User: My target is a DUF5063 domain-containing protein from Bacteroidales, possibly just one domain of it.

Target sequence: MNYIILQSFLKNAMDINNQETINFIKSAILFCRVIEQSADDTSKDFAKNLAGSLAGLYAATVDLPSYDEEYDDIELECKVTEAMYNSVVQIVSDKLGAHDDFLTVDHVDMQYSDTPIVVHVSEDIADIYQDIVDMTHRIQSADNAIMCAALKECVDHFHEFWGQCLTRSLGALHSYISAPDDEEED

Starting minibinder, 88 residues: SRFIAYDLIFKLYKYKKIAEKLNRLIDEGAPEEEIEAVEERLENVVEELVELAKHFRGIEDMREALAPYPYDDEIEAILRKLNRKVFG

Predicted complex (target, then binder):
């Protein structure tokens, strides 16, 4: 599965086949695997694995070169359905339990307020998962232009939306990981 | 649903990017065929936005759903236009 995705990209993506893009795809695949292969994880082990994968994904994405604006003209199919999205929300929320909710001020001030809002790690992760899975599906195309457009859209969305979701949820996961095991001691 | 809310913010930004490209092409005197192609893309995004907006009860409902996401005054202006088109 993961090997097929990477091999398809390497075979067909002549314009953007560079180490930085390859590292991004690898980090994206690992992120999905952490979620999809979580069944036997404890809550804390899941949080650690997810935080590590988010940190790796951020590092691989933040320094990617700009992709050509011409790729914005290409229509892209969507793979992730609402049922798939909701499955990810359920997986993450079940693992994190009470630690799924947190307060953030990490939103723009278009509301004329610095008031914290409640957000959920599970929903932030599901947003990221949707973009990542749509991208990894699209890059299995034999069409170089579709693959380049898929990568560009995913990276544009990092800067516009899911990068913020990533950083705030990573912070919430860190707080949980570093806290004492209070569920067993209270 | 947060799934619908994410699609909404994505499509609002897509509208913004296409509208910006259209304005640049007009300012640069691009060929009419290129301008018309971008206008068609913009019309398609509007249709998608209209269908998404039907999941909400009005602009306050949409704003509440979009609270987790960053957006600016340009996105808010597009949201107000969408609200007028769908809800009157």
């Amino acid at each position: 599965m993961n090997y097929i995705i990477l091999q398809s990209f390497l075979k067909n993506a002549m314009d953007i086949n560079n180490q930085e893009t390859i590292n991004f795809i690898k980090s994206a695949i690992l992120f999905c695997r952490v979620i999809e292969q979580s069944a036997d994880d404890t809550s804390k082990d899941f949080a650690k694995n997810l935080a590590g994968s988010l940190a790796g994904l951020y590092a691989a994405t933040v320094d990617l070169p700009s992709y050509d604006e011409e790729y914005d003209d290409i229509e892209l199919e969507c793979k992730v359905t609402e049922a798939m999205y909701n499955s990810v929300v359920q997986i993450v929320s079940d693992k994190l339990g009470a630690h799924d909710d947190f307060l953030t001020v990490d939103h723009v001030d278009m509301q004329y307020s610095d008031t914290p809002i409640v957000v959920h790690v599970s929903e932030d992760i599901a947003d990221i998962y949707q973009d990542i899975v749509d991208m990894t599906h699209r890059i299995q195309s034999a069409d170089n232009a579709i693959m380049c457009a898929a990568l560009k859209e995913c990276v544009d969305h990092f800067h516009e939306f899911w990068g913020q979701c990533l950083t705030r949820s990573l912070g919430a996961l860190h707080s949980y990981i570093s806290a004492p095991d209070d569920e067993e001691e209270d | 649903s947060r799934f619908i809310a994410y699609d909404l913010i994505f499509k609002l930004y897509k509208y913004k990017k296409i509208a910006e490209k259209l304005n640049r092409l007009i300012d640069e005197g691009a060929p009419e065929e290129e301008i018309e192609a971008v206008e068609e893309r913009l019309e398609n995004v509007v249709e998608e936005l209209v269908e998404l907006a039907k999941h909400f009860r009005g602009i306050e409902d949409m704003r509440e759903a979009l609270a987790p996401y960053p957006y600016d005054d340009e996105i808010e202006a597009i949201l107000r236009k969408l609200n007028r088109k769908v809800f009157g």

What is the site like?

Reply: It is mostly helical and rich in aspartate and glutamate, with aromatic residues such as Tyr85 and Phe161 among them. The binder is modelled with its first helix lying across this surface. All structures, and all effects of a change on binding, are computed rather than measured.

User: The binder's Arg24, in helix 1, pairs with target Glu69. Arg41, in helix 2, holds target Asp73 and the Asp72 backbone, while Arg63, in helix 3, has no steady partner. Does Arg24Ile + Arg41Leu + Arg63Tyr make a weaker binder?

Reply: Yes, it is predicted to be weaker. Leu41 rests against Asp73 without the polar bonds, and Ile24 and Tyr63 make no lasting contact. Removing positive charge near an acidic surface may be the cost.

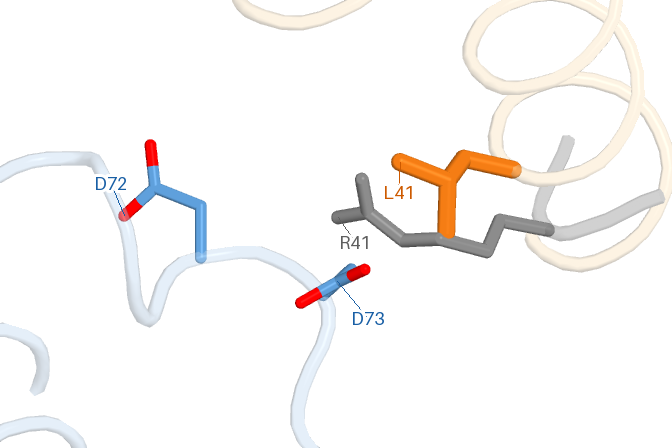
Arg41Leu beside target Asp72 and Asp73, with the old side chain gray, the new one orange and target residues blue. These views use one predicted model apiece and draw its polar contacts as dashes; a bond that most other predictions lack is treated as absent in the text.

User: The binder's Ser1 hydrogen-bonds to target Glu82, and Lys17, in helix 1, forms salt bridges with target Asp156 and Glu160. Does Ser1Val + Lys17Asn weaken the interaction?

Reply: Yes, the predicted interaction weakens greatly. Val1 only grazes Glu82, Asn17 keeps just a hydrogen bond to Glu160, and binder Lys21 loses its bridge to target Asp73. A neutral amide probably substitutes poorly for lysine between acids.

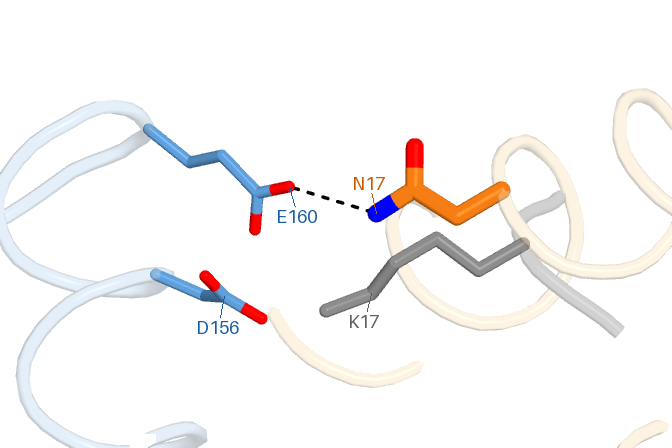
Lys17Asn beside target Asp156 and Glu160.

User: How does Lys17Leu + Arg63Ala + Ala67Gly alter recognition? Ala67, in helix 3, brushes target His107 and Ile117.

Reply: Predicted recognition worsens sharply. Leu17 and Ala63 have no stable contacts, Gly67 stays peripheral, and binder Arg41 moves its salt bridge to target Glu75. Losing the Lys17 charge is again a likely cause.

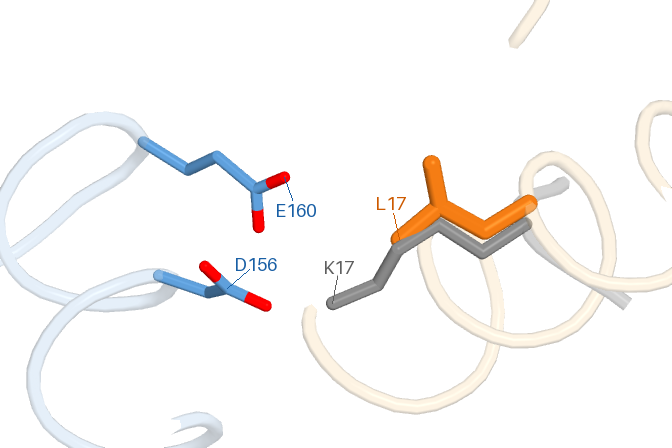
Lys17Leu beside target Asp156 and Glu160.

User: In binder helix 1, Phe3 lies against target Thr81, Glu82, Tyr85 and Gln130, and Phe10 against target Glu153 and His157. Binder Lys85, in helix 4, has no steady partner. Is the Phe3Tyr + Phe10Thr + Lys85Tyr version better than the start?

Reply: Yes, it is the better predicted binder, and these changes carry forward. Tyr3 keeps the ring's packing and adds a hydrogen bond to the target's Val80 backbone. Thr10 meets target His157 and Phe161, while the binder's Tyr85 makes no lasting contact. This step cannot show which change helps.

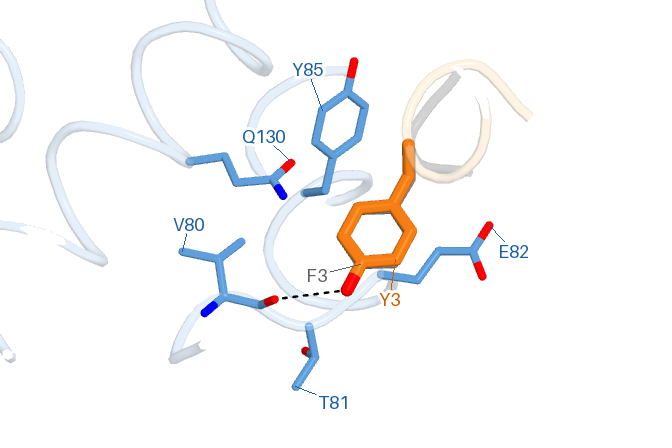
Phe3Tyr among target Val80, Thr81, Glu82, Tyr85 and Gln130.

User: Here binder Lys17 pairs with target Glu160, and Arg41 with target Asp73. Does Lys17Tyr + Arg41Tyr make the binder weaker?

Reply: Yes, far weaker in the prediction. No reliable pose emerges, so the new contacts are unknown. Bulky neutral rings plausibly cannot replace the charge pairs.

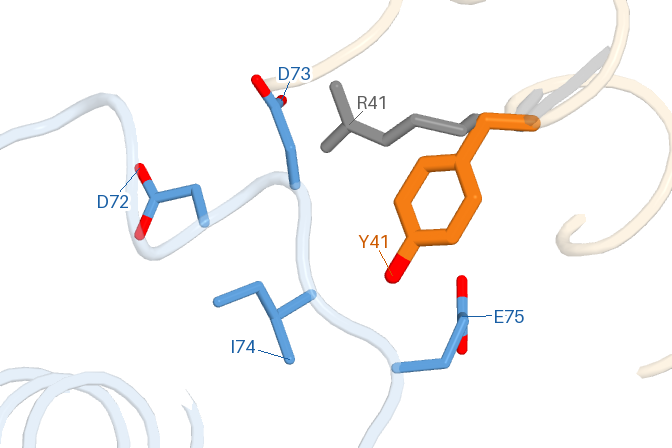
Arg41Tyr, laid onto the earlier design's pose, near target Asp72, Asp73, Ile74 and Glu75.

User: Binder Thr10 sits against target His157 and Phe161, and Ala67 still skims target His107 and Ile117. Does Thr10Lys + Ala67Glu weaken the interaction?

Reply: No, the modelled interaction tightens, making this the best design so far. Lys10 keeps those contacts and forms a salt bridge with target Asp131. Glu67 settles against Ile117, and binder Asp7 gains a hydrogen bond to target Gln130. Lysine seems well suited, with a hydrocarbon stem for the rings and a charged tip for the acid, though Glu67 may contribute.

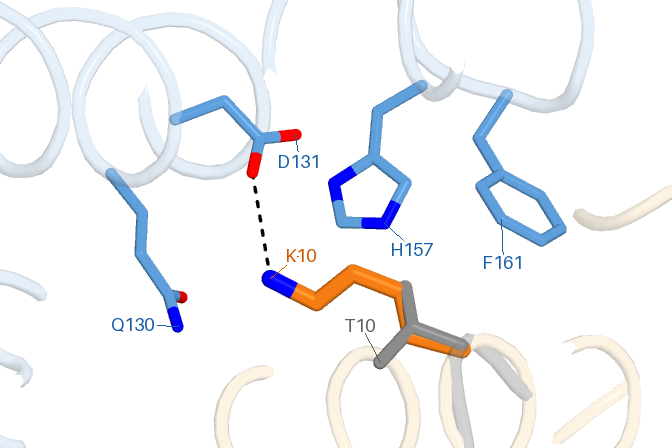
Thr10Lys among target Gln130, Asp131, His157 and Phe161.

User: Binder Arg2, starting helix 1, lies against target Tyr85 and bridges to Glu123, Asp124 and Asp127, near the target's like-charged Arg168. Leu66, in helix 3, grazes target Val108. How does Arg2Val + Arg41Gly + Leu66Arg alter recognition?

Reply: Computed recognition becomes much worse. Val2 merely touches Glu123, Gly41 hardly reaches target Asp73, and Arg66 finds no steady partner. Stripping arginines from separate acidic patches probably explains the drop.

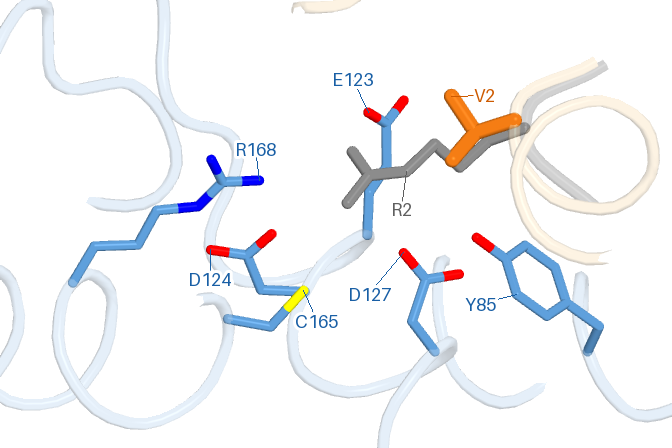
Arg2Val near target Tyr85, Glu123, Asp124 and Asp127.

User: Binder Glu67 touches target Ile117, and the backbone of loop residue Pro68 hydrogen-bonds to target Arg168. Does Arg2Val + Glu67Phe + Pro68Leu beat the best design so far?

Reply: No, it is predicted to bind more poorly. Phe67 contacts target Tyr112 and Ile117, and Leu68 adds packing while keeping the backbone bond. That apparently cannot repay the salt bridges missing at Val2.

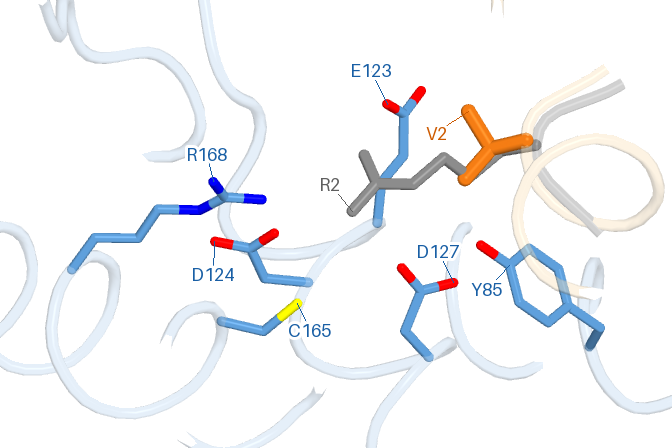
Arg2Val with target Tyr85, Glu123, Asp124, Asp127 and Arg168.

User: Does Arg2Ser + Lys10Asn, replacing the partners of the target's Glu123 cluster and Asp131, make a weaker binder?

Reply: Yes, expected binding is far weaker. Ser2 only skims target Tyr85 and Asp127, Asn10 keeps the ring contacts without the salt bridge, and binder Asp7 loses its hydrogen bond. Polarity without charge seems insufficient.

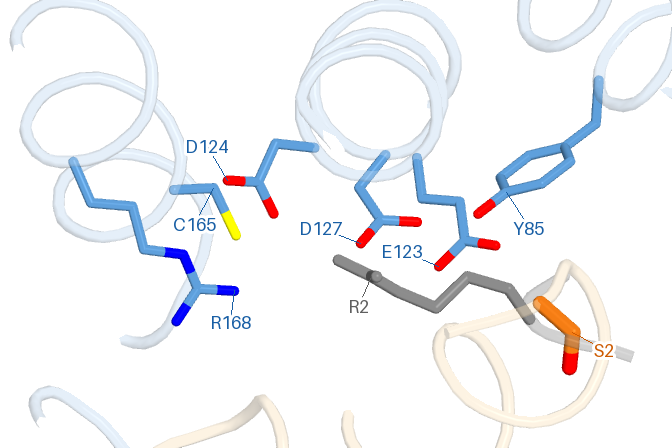
Arg2Ser near target Tyr85, Glu123, Asp124 and Asp127.

User: Tyr6, in binder helix 1, contacts target Asp127 and Phe161 and hydrogen-bonds to Asp131. Does Arg2Asn + Tyr6Leu + Glu67Asp weaken the interaction?

Reply: Yes, it weakens in the model. Asn2 hydrogen-bonds to target Glu123, Leu6 packs without bonding to Asp131, and Asp67 scarcely reaches target Ile117. The lost polar bonds may matter, but the pose also shifts, blurring each change's role.

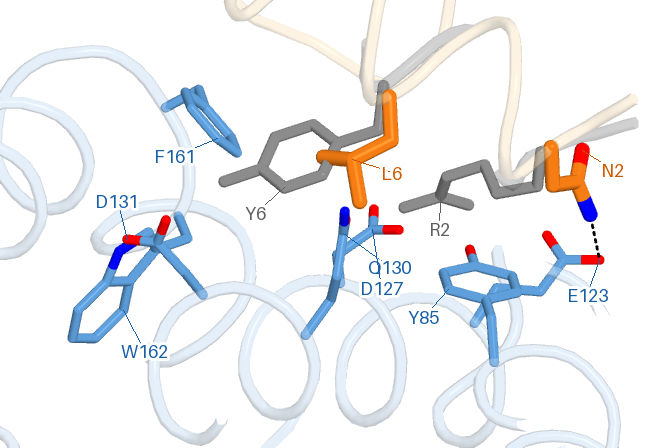
Tyr6Leu and Arg2Asn among target Tyr85, Glu123, Asp127, Asp131 and Phe161.

User: How does Ser1Gly + Lys10Asn alter recognition, given that the old residues bond to target Glu82 and Asp131?

Reply: Predicted recognition worsens greatly. Gly1 has no stable contact, and binder Asp7 again loses its bond to target Gln130. Asn10 hydrogen-bonds to target His157, probably a poor exchange for the salt bridge, although losing Ser1 could also count.

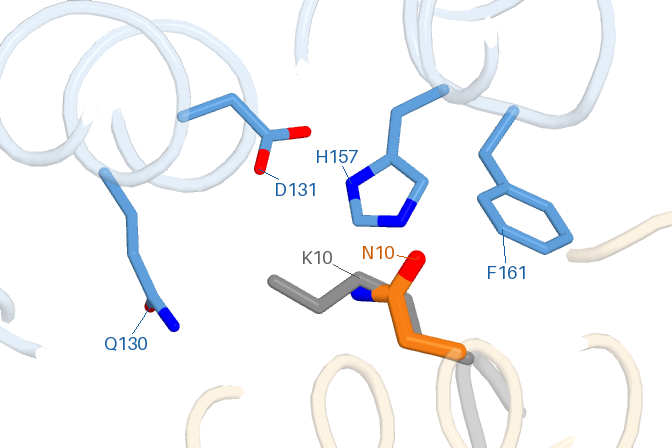
Lys10Asn among target Gln130, Asp131, His157 and Phe161.

User: Is Arg2Asn + Tyr3Ile + Lys10Ala better than the best design so far? It replaces salt-bridging residues and the ring that bonds to target Val80.

Reply: No, it is a poorer binder by prediction. Ile3 preserves the packing, but Asn2 makes only glancing contact and Ala10 reaches just target Phe161. The Ser1 hydrogen bond and Arg41 salt bridge of the binder also go. Lost charge likely contributes, though the contacts don't explain why the drop is smaller than with Arg2Ser + Lys10Asn.

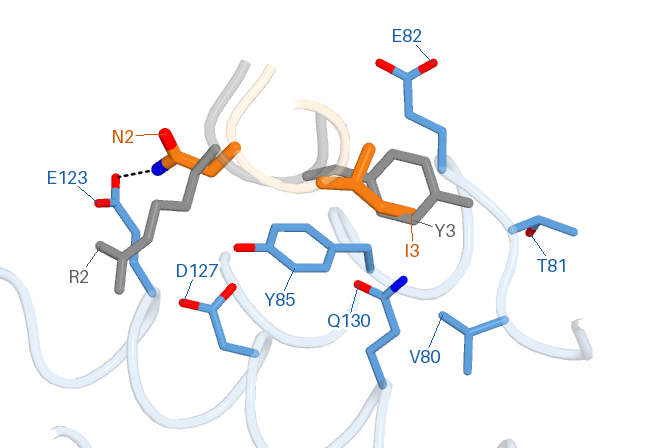
Tyr3Ile and Arg2Asn among target Val80, Glu82, Tyr85, Glu123 and Asp127.

User: Binder Tyr3 nestles beside target Val80 and Tyr85, and Arg24 pairs with target Glu69. Does Tyr3Gly + Arg24His make the binder weaker?

Reply: No, predicted binding is about the same, and the changes are not kept. Gly3 only brushes Tyr85, and His24 has no steady partner. The contacts don't explain this tolerance, which suggests neither old side chain is essential.

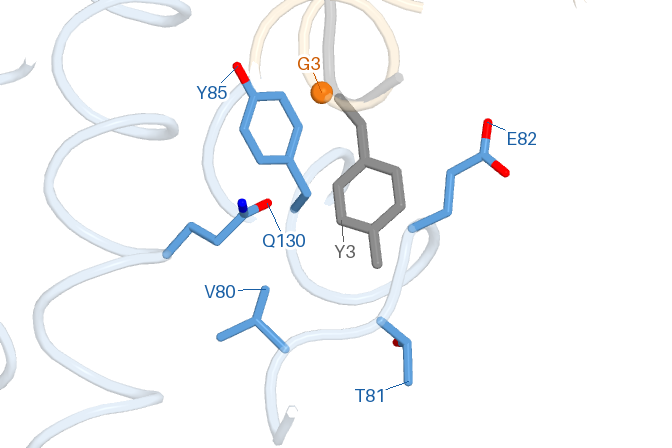
Tyr3Gly among target Val80, Thr81, Glu82, Tyr85 and Gln130.

User: Does Ser1Asn + Arg24Glu, changing the partners of target Glu82 and Glu69, weaken the interaction?

Reply: No, the computed interaction is essentially unaffected, so the best design so far stands. Asn1 preserves the Glu82 hydrogen bond, Glu24 makes no lasting contact, and binder Arg41 loses its bridge to target Asp73. That bridge and the one to Glu69 appear dispensable here.

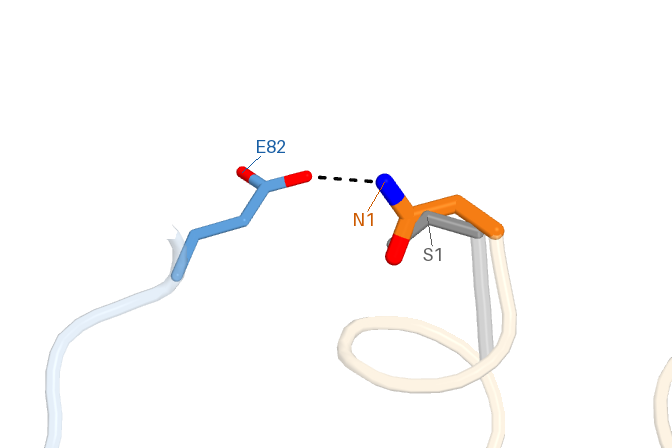
Ser1Asn beside target Glu82.

User: The binder's loop residue Tyr69 hydrogen-bonds to target Asp127, also a partner of Arg2. How does Arg2Glu + Glu67Met + Tyr69Arg alter recognition?

Reply: Modelled recognition is far worse. The pose shifts, with Met67 against target Tyr112 and Ile117, and Arg69 bridging to Asp127. Glu2 sits near target Glu123, where repulsion probably outweighs those gains.

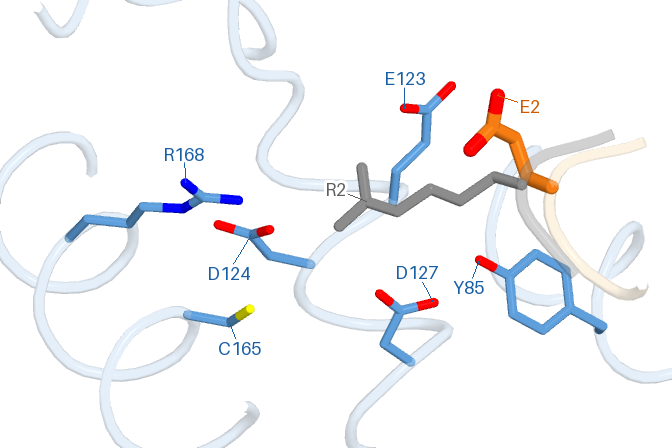
Arg2Glu near target Tyr85, Glu123, Asp124 and Asp127.

User: Binder Tyr3 bonds to target Val80, and Lys17 to target Asp156 and Glu160. Is the Tyr3Ile + Lys17Gln version a better binder?

Reply: No, it is expected to be poorer. Ile3 loses the backbone bond, Gln17 turns to target Asp72, and binder Arg24 loses its salt bridge. Since an earlier step tolerates glycine at position 3, the missing lysine is the likelier cause.

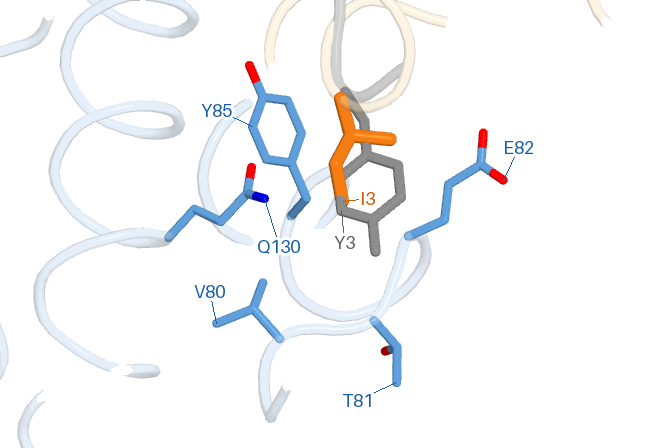
Tyr3Ile among target Val80, Thr81, Glu82, Tyr85 and Gln130.

User: Which design is best overall?

Reply: The one carrying Phe3Tyr + Phe10Lys + Ala67Glu + Lys85Tyr, predicted to bind far better than the start.

Its sequence: SRYIAYDLIKKLYKYKKIAEKLNRLIDEGAPEEEIEAVEERLENVVEELVELAKHFRGIEDMREALEPYPYDDEIEAILRKLNRYVFG

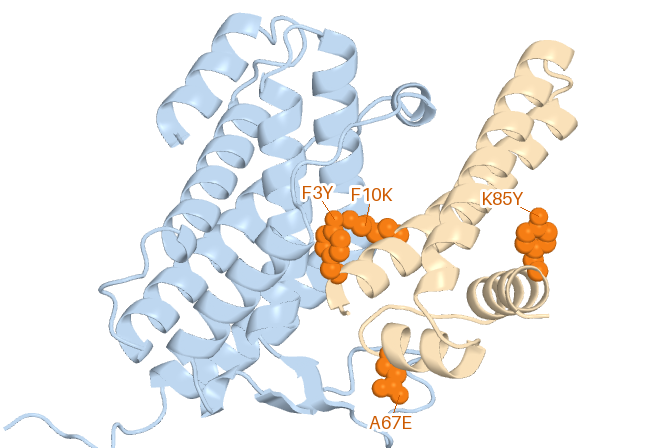
The final complex, with the target pale blue, the binder pale orange and side chains that differ from the start as orange spheres.

User: What does this target want from a binder?

Reply: The predictions favor long, positively charged side chains along helix 1: Arg2 for target Glu123, Asp124 and Asp127; Lys10 for target Asp131 and the His157 and Phe161 rings; and Lys17 for target Asp156 and Glu160. They also favor keeping the binder's Arg41 and hydrogen-bonding Tyr6, and perhaps a small polar residue at position 1. Every step combines changes, so these individual roles are inferred.

Binder positions 3 and 24 look more forgiving, despite their visible contacts. The predictions argue against neutral replacements for Arg2, Lys10, Lys17 or Arg41, against an acid at position 2, and against trading the Arg2 salt bridges for hydrophobic packing near target Ile117.